The target is a pyridoxamine 5'-phosphate oxidase putative domain-containing protein from Exiguobacterium.

Target sequence: MANKVEHRLSEQQMKALTDLPLVFLITHDQSKSWPITHAISWVYAKDETTIRFAIEADSLLVKTLADHPVFTLIFFADQSTYSLTCTDVAAWETTARLPLKVALYEGQIKEVRDILFYGAAVSDRPRVYKTYDEAAAMQLDQQIQDILKG

Starting minibinder sequence: GYLEDRYERLAEREVLSREERRDYAEYFLEEYGDLSEEEIDEIADDAVERVDPNRFDPYIIYIAYLYYKRENQ

Here is the predicted structure of the unmutated complex.
Amino acid sequence: MANKVEHRLSEQQMKALTDLPLVFLITHDQSKSWPITHAISWVYAKDETTIRFAIEADSLLVKTLADHPVFTLIFFADQSTYSLTCTDVAAWETTARLPLKVALYEGQIKEVRDILFYGAAVSDRPRVYKTYDEAAAMQLDQQIQDILKG
Amino acid sequence: GYLEDRYERLAEREVLSREERRDYAEYFLEEYGDLSEEEIDEIADDAVERVDPNRFDPYIIYIAYLYYKRENQ
Repeated sequence: MANKVEHRLSEQQMKALTDLPLVFLITHDQSKSWPITHAISWVYAKDETTIRFAIEADSLLVKTLADHPVFTLIFFADQSTYSLTCTDVAAWETTARLPLKVALYEGQIKEVRDILFYGAAVSDRPRVYKTYDEAAAMQLDQQIQDILKG
Repeated sequence: GYLEDRYERLAEREVLSREERRDYAEYFLEEYGDLSEEEIDEIADDAVERVDPNRFDPYIIYIAYLYYKRENQ
């Protein structure tokens, strides 16, 4: 089946990215012949063509993105699974005070694709639970979400 | 430094020992700048006790710090 390639997020796709969902980040270390993958949740769709995300400042991904500023995200929306690919990925700085050091990125969406196989729909999205303390972990999530929205 | 040491350990597929995780937590907690040595000890000990060694990272250390702050307001 030939799916139309979209170049922007729908309203429902943006809603699916609002509440820090489990998503899969795919990047390429040019020294390898295979993709590098991460599961993250600190993502935000700033608008229909702009994705932001945050990672720990000492992640190996910082170097990977500096060398090759492209990523793909896999996420769930509309009982399906989508990929979006961003180019021109750039680091940015916040003025917010946060003792935890984070690296912040923003990218421009080039493609959005429905990638689910035919004859099926996604029944439930994967969910994660907090392993230490829910209130404290949600406080961190809120701090990061506020930064990503700024 | 500490961050380079963590990278090298992950590249070598080593899991940090209890003592190493304790030092790792102390390093970050000291940098937050508003904790006494006694508070750092308490937070670090709690984190080392409760957290899976394979998921011991700066995120969980900061969450442990936030938990401590909420409990001691």

All structures and effects on binding described here are computed predictions, not measurements.

Serine in place of the binder's Leu3, phenylalanine in place of Tyr59 and aspartate in place of Tyr67: keep or toss? Toss; predicted binding is far worse than for the starting design, which serves as the reference. The variant has no reliable placement on the target. In the reference, Leu3 makes no lasting contact, Tyr59 lies against target Trp42, Glu56 and Leu100 and hydrogen-bonds to the Glu56 backbone, and Tyr67 rests on target Tyr132 and Asp133. Losing the hydroxyl at 59 or putting a negative charge beside Asp133 could each hurt.

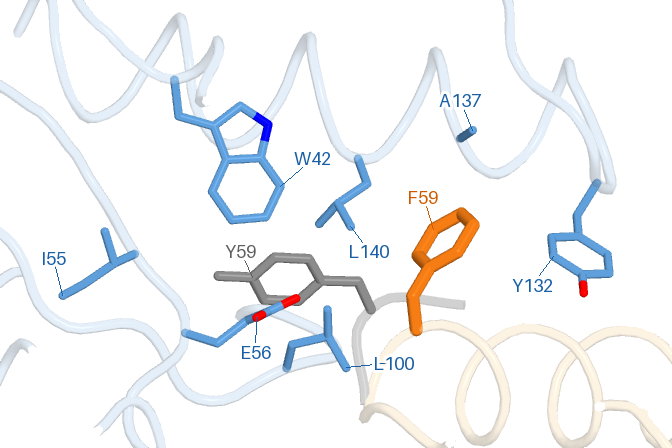
Phenylalanine in place of binder Tyr59 near target Trp42, Glu56 and Leu100, with the old side chain gray, the new one orange and target residues blue. Each close-up shows one of several predicted models, with close polar atoms joined by dashes; the text goes by what most predictions agree on, which may be fewer bonds.

Would a variant with tryptophan in place of binder Asp46 and leucine in place of Arg50 be preferred? No, the reference is predicted to bind far better. Both original residues, on the binder's third helix, hydrogen-bond to target Tyr132, with Arg50 reaching its backbone and also leaning against it. Hydrophobic replacements probably forfeit these bonds, though the variant's position is too uncertain to tell.

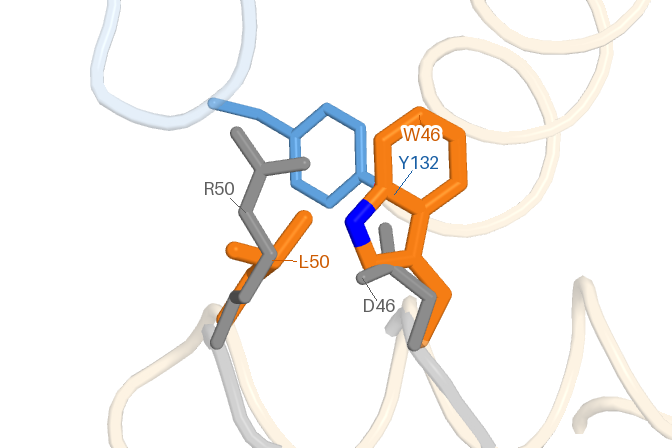
Tryptophan and leucine in place of binder Asp46 and Arg50, overlaid on the reference's pose beside target Tyr132.

I need a binder at least as good as the reference. Does lysine in place of Tyr67 clear that bar? Yes, it surpasses it in predicted binding and becomes the reference. From the fourth helix, lysine touches target Tyr132 and Asp133 just as tyrosine does. Its long carbon chain can preserve packing while its positive tip plausibly suits the aspartate, although no salt bridge appears. The gain comes even though binder Arg50 loses its backbone hydrogen bond and binder Glu71 approaches the similarly charged Asp133.

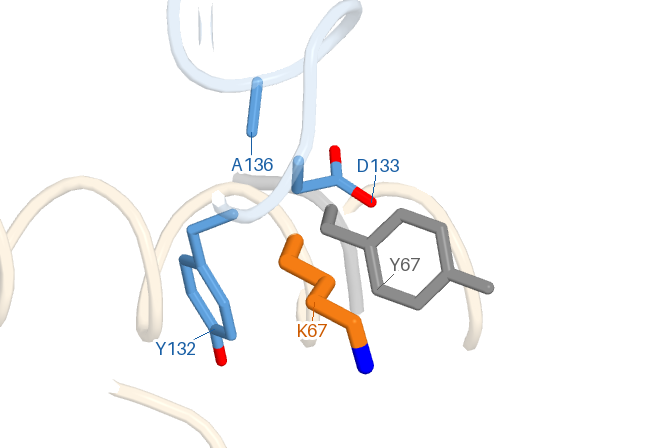
Lysine in place of binder Tyr67, with target Tyr132, Asp133 and Ala136.

How does tyrosine in place of binder Leu66 affect the bound state? The modelled bound state is greatly destabilised. Leu66, on the fourth helix, nestles against Ala136, Gln139 and Leu140 of a target helix. With tyrosine, no convincing arrangement emerges, suggesting that a long, rigid aromatic side chain fits this space poorly.

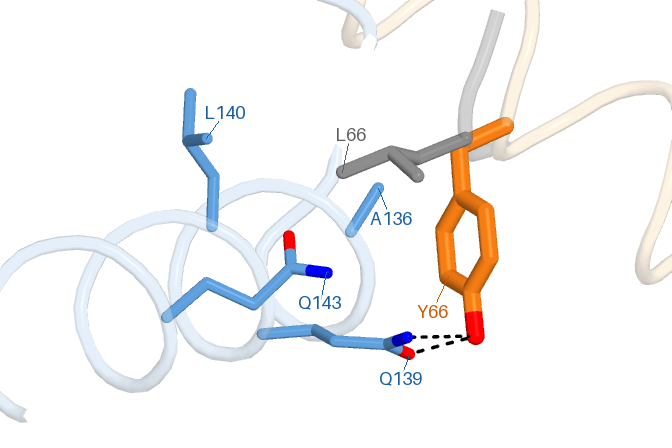
Tyrosine in place of binder Leu66, with target Ala136, Gln139, Leu140 and Gln143.

With tyrosine in place of both Ala47 and Leu66, does the binder attach better? No, it is predicted to attach far less well. Ala47 only grazes target Tyr132, whereas Leu66 sits against the target helix, and again the variant cannot be placed reliably. Tyrosine at 66 causes such a loss alone, so all we learn about tyrosine at 47 is that it offers no rescue.

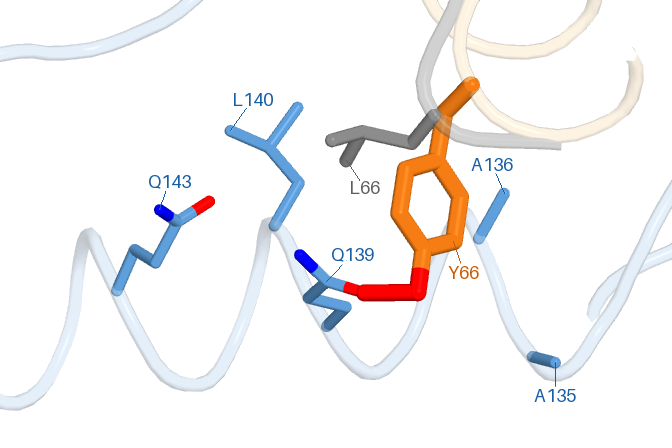
Tyrosine in place of binder Leu66, beside target Ala135, Ala136, Gln139 and Leu140.

Does methionine in place of binder Ala47 weaken binding? No, predicted binding looks unaffected, and the reference keeps alanine. Methionine, like alanine, merely brushes target Tyr132, so the extra length at this third-helix position seems to find nothing useful to hold.

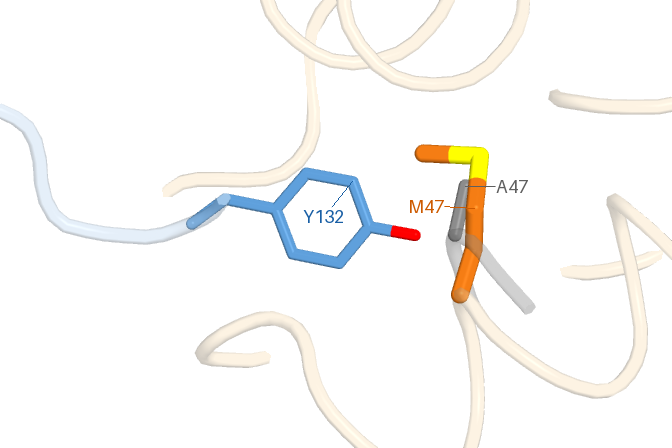
Methionine in place of binder Ala47, near target Tyr132.

Phenylalanine in place of binder Tyr7, methionine in place of Ile60 and glycine in place of Leu66: keep or toss? Toss; computed binding worsens sharply. Position 7 gives up contact with target Asp58 and Ser59, including a hydrogen bond to the latter's backbone. Met60 still meets target Tyr132, but Gly66 hardly reaches target Ala136. The binder shifts, and its Tyr62 leaves target Leu98, Leu100 and Gln143; new hydrogen bonds to the target backbone do not compensate. Glycine, which removes packing and tends to loosen helices, is a plausible but unproven cause.

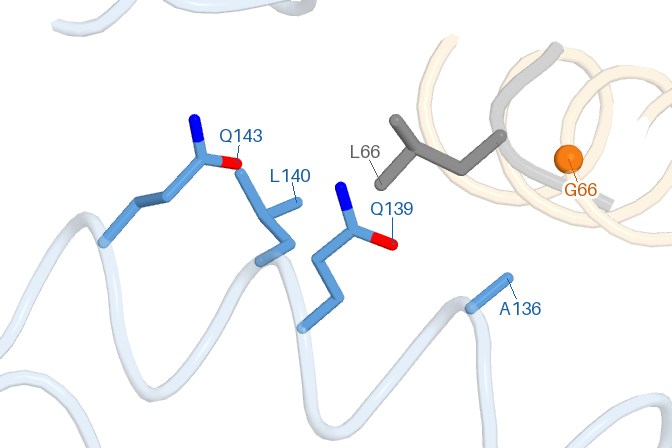
Glycine in place of binder Leu66, with target Ala136, Gln139, Leu140 and Gln143.

Would arginine in place of binder Phe28, with threonine in place of Tyr59, be preferred for engaging the target? Yes, this variant is predicted to bind far better and becomes the reference. Phe28, on the second helix, only skims target Glu56 and Asp58, while arginine forms a salt bridge with Asp58, despite the positive target Lys101 nearby. Thr59 retains the tyrosine's contact with target Trp42. The charge pair is an appealing explanation, but neither edit is tested alone.

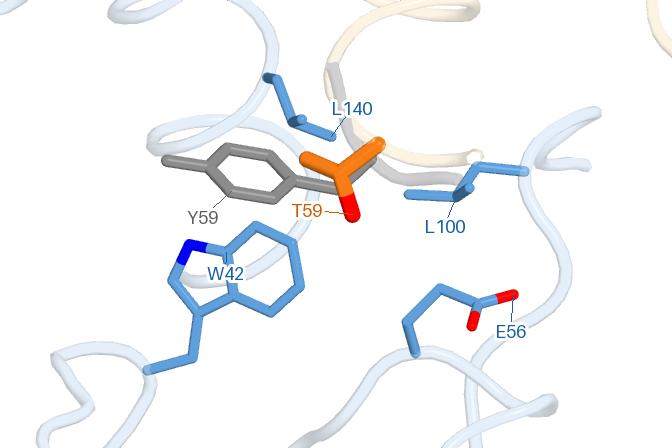
Threonine in place of binder Tyr59, with target Trp42, Glu56, Leu100 and Leu140.

Does a binder with methionine in place of Ile63 and glutamate in place of Lys67 at least match the reference? No, its predicted binding falls far short. Met63 keeps target Tyr132, Ala136 and Ala137 but loses Leu140. Glu67 leaves Tyr132 and sets a negative charge against target Asp133. Binder Arg70 trades its hold on target Ala136 and Gln139 for a salt bridge with Asp133, and binder Asp46 loses its hydrogen bond. Repulsion and poorer packing may both contribute.

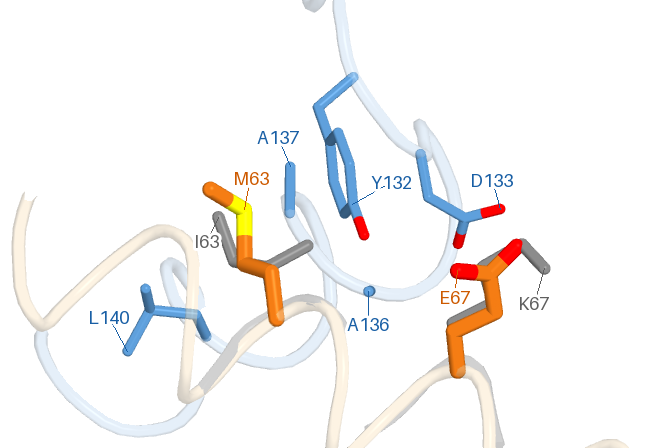
Methionine and glutamate in place of binder Ile63 and Lys67, with target Tyr132, Asp133, Ala136 and Leu140.

How would you characterise the impact of valine in place of binder Ala64? The bound state is predicted to be destabilised. Either residue touches target Tyr132, but with valine, binder Glu12 loses contact with target Leu60. A branched side chain may crowd this spot and nudge the binder, and valine also suits helices less well than alanine.

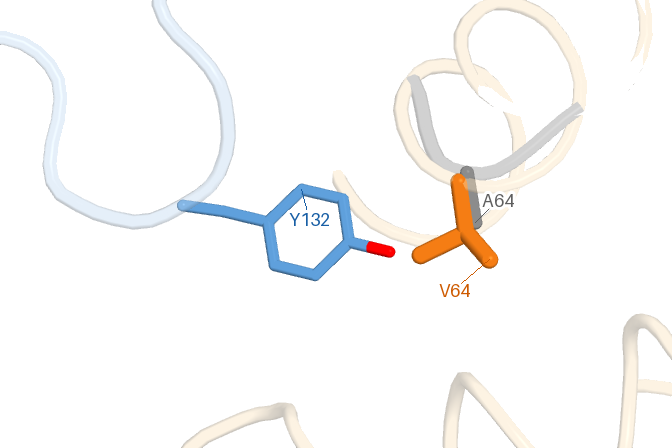
Valine in place of binder Ala64, beside target Tyr132.

Could you say whether the binder attaches better with arginine in place of Glu12 and serine in place of both Thr59 and Arg70? No, it is expected to attach less well. Arg12 still touches target Leu60, and Ser59 exchanges target Trp42 for contact and a backbone hydrogen bond with Glu56. Ser70 loses the arginine's packing against target Ala135 and Ala136 and its hydrogen bond to Gln139. That shorter reach may matter, as may binder Asp57 drawing near the negative Glu56.

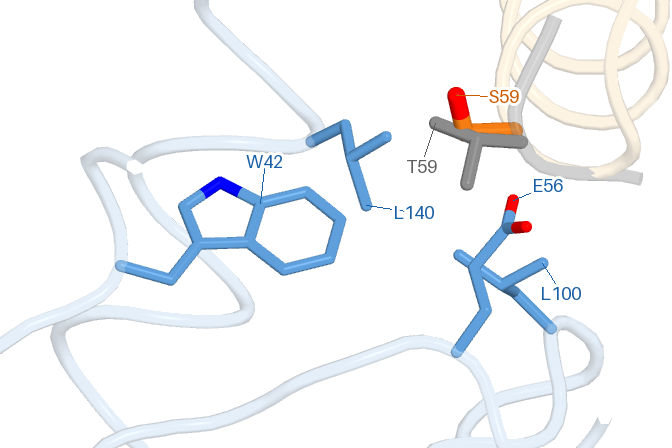
Serine in place of binder Thr59, with target Trp42, Glu56, Leu100 and Leu140.

Does phenylalanine in place of binder Tyr62, with methionine in place of Ile63, weaken binding? Yes, severely, according to the prediction. Phe62 still lies against target Leu98, Pro99, Leu100 and Leu140, but without a hydroxyl it loses the hydrogen bond and contact with Gln143. Met63 keeps the isoleucine's partners this time. The missing bond is a likely cost, although methionine, present in another poor variant, may share the blame.

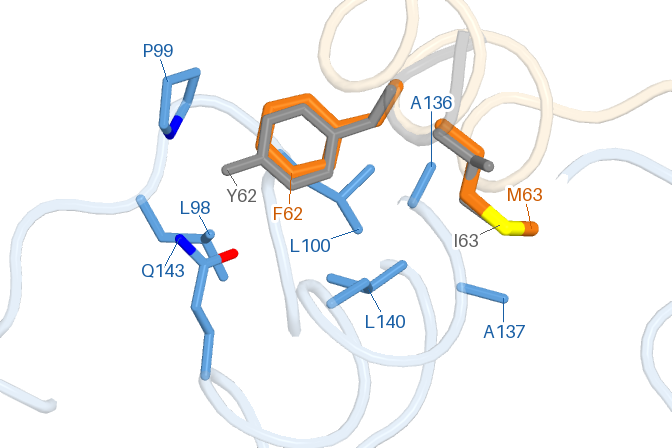
Phenylalanine and methionine in place of binder Tyr62 and Ile63, with target Leu98, Pro99, Leu100, Leu140 and Gln143.

Leucine in place of binder Ala47, serine in place of Leu66 and isoleucine in place of Arg70: keep or toss? Toss; modelled binding worsens. Leu47 remains marginal to target Tyr132. Ser66 loses target Leu140 and scarcely meets Ala136 and Gln139, while Ile70 keeps Ala136 but loses target Ala135 and the hydrogen bond to Gln139. Thinner coverage of the target helix probably outweighs binder Arg50 regaining its bond to the Tyr132 backbone.

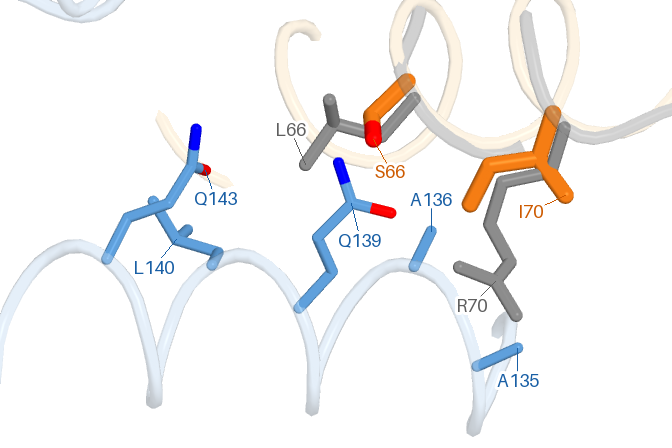
Serine and isoleucine in place of binder Leu66 and Arg70, with target Ala135, Ala136, Gln139 and Leu140.

Would proline in place of binder Tyr32, with valine in place of Tyr62, be preferred over the reference? No, the reference binds far better in the prediction, and the variant finds no dependable position. Both tyrosines rest on target Pro99, and Tyr62 spans from that loop to target Leu140 and Gln143. Valine is probably too short for this, and proline may distort the binder's second helix.

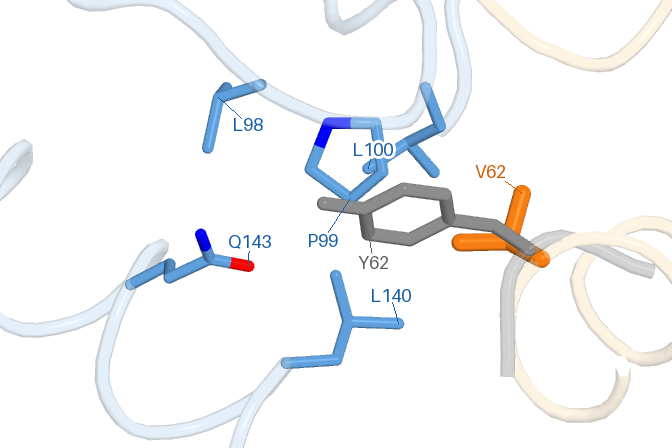
Valine in place of binder Tyr62, with target Leu98, Pro99, Leu100, Leu140 and Gln143.

Does a binder with arginine in place of Glu12 and aspartate in place of Lys67 clear the bar set by the reference? No, its computed binding falls far below it. The original residues touch target Leu60 and target Tyr132 and Asp133, respectively; the new contacts cannot be read with confidence. Every variant with an acid at 67 has fared badly, which suggests repulsion from Asp133, although each carries other edits.

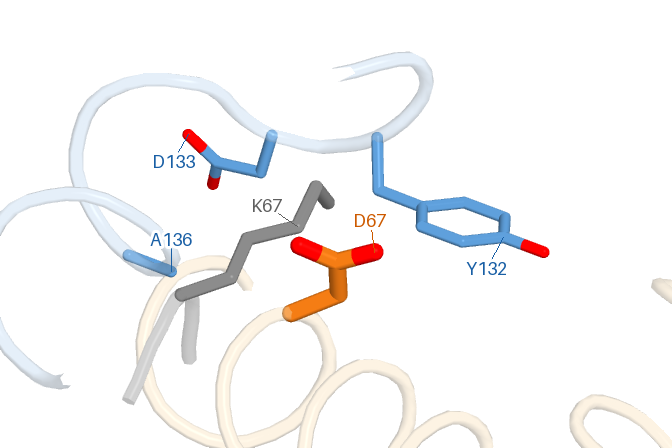
Aspartate in place of binder Lys67, with target Tyr132, Asp133 and Ala136.

What happens to the bound state with leucine in place of binder Arg6, lysine in place of Tyr7 and serine in place of Asp57? It is predicted to be stabilised, and this variant becomes the reference. None of the replaced residues holds a lasting contact in the outgoing reference, and Leu6 makes none either. Lys7 now meets target Asp58, and Ser57, in a binder loop, hydrogen-bonds to target Glu56. Binder Thr59 also gains hydrogen bonds to Glu56, and binder Ala11 settles against target Leu60. Removing an acid and adding a base plausibly suits this acidic patch, though no single edit can take the credit.

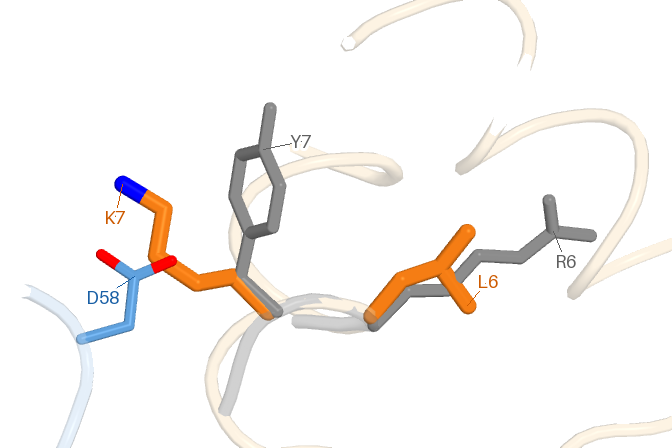
Leucine and lysine in place of binder Arg6 and Tyr7, with target Asp58.

With methionine in place of Ile60, does the binder attach better than before? No, predicted attachment is about the same, so isoleucine stays. Both side chains lie against target Tyr132, and added packing between binder Thr59 and target Glu56 brings no evident benefit. Either hydrophobic shape seems adequate here.

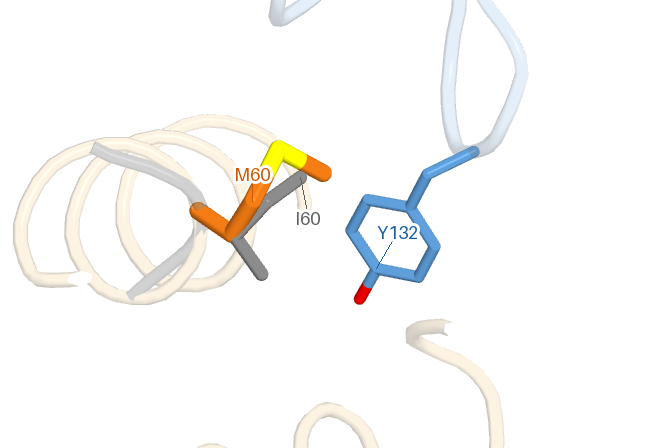
Methionine in place of binder Ile60, beside target Tyr132.

The best design overall is predicted to bind far better than the start and carries forward Leu6, Lys7, Arg28, Ser57, Thr59 and Lys67.

Its sequence: GYLEDLKERLAEREVLSREERRDYAEYRLEEYGDLSEEEIDEIADDAVERVDPNRFSPTIIYIAYLKYKRENQ

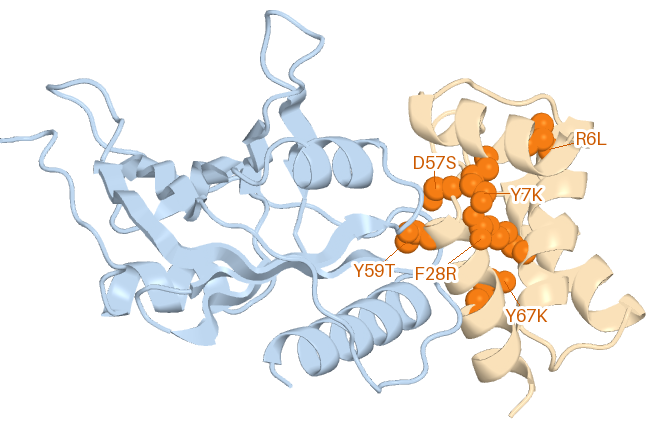
The whole final complex, with the target pale blue, the binder pale orange and side chains that differ from the start as orange spheres.

The predictions favor a binder whose fourth helix carries the interface. That means tyrosine at 62, to cover the target's Leu98 to Leu100 loop and hydrogen-bond to Gln143; isoleucine at 63 and leucine at 66, against target Ala136 and Leu140; and arginine at 70, reaching target Gln139. Around target Tyr132, they favor a small alanine at binder position 64, a hydrophobic residue at 60 and probably the polar Asp46 and Arg50, while extra bulk at 47 shows no benefit.

Near the target's acids, they favor positive or neutral polar side chains: lysine at 67 beside Asp133, arginine at 28 and lysine at 7 beside Asp58, and small hydroxyl-bearing residues at 57 and 59 beside Glu56. The preferences at 64, 66 and 67 are supported by single edits, while most others are inferred from combinations. The predictions argue against an acid at 67, an oversized or very small residue at 66, branching at 64, and losing the tyrosine's ring or hydroxyl at 62.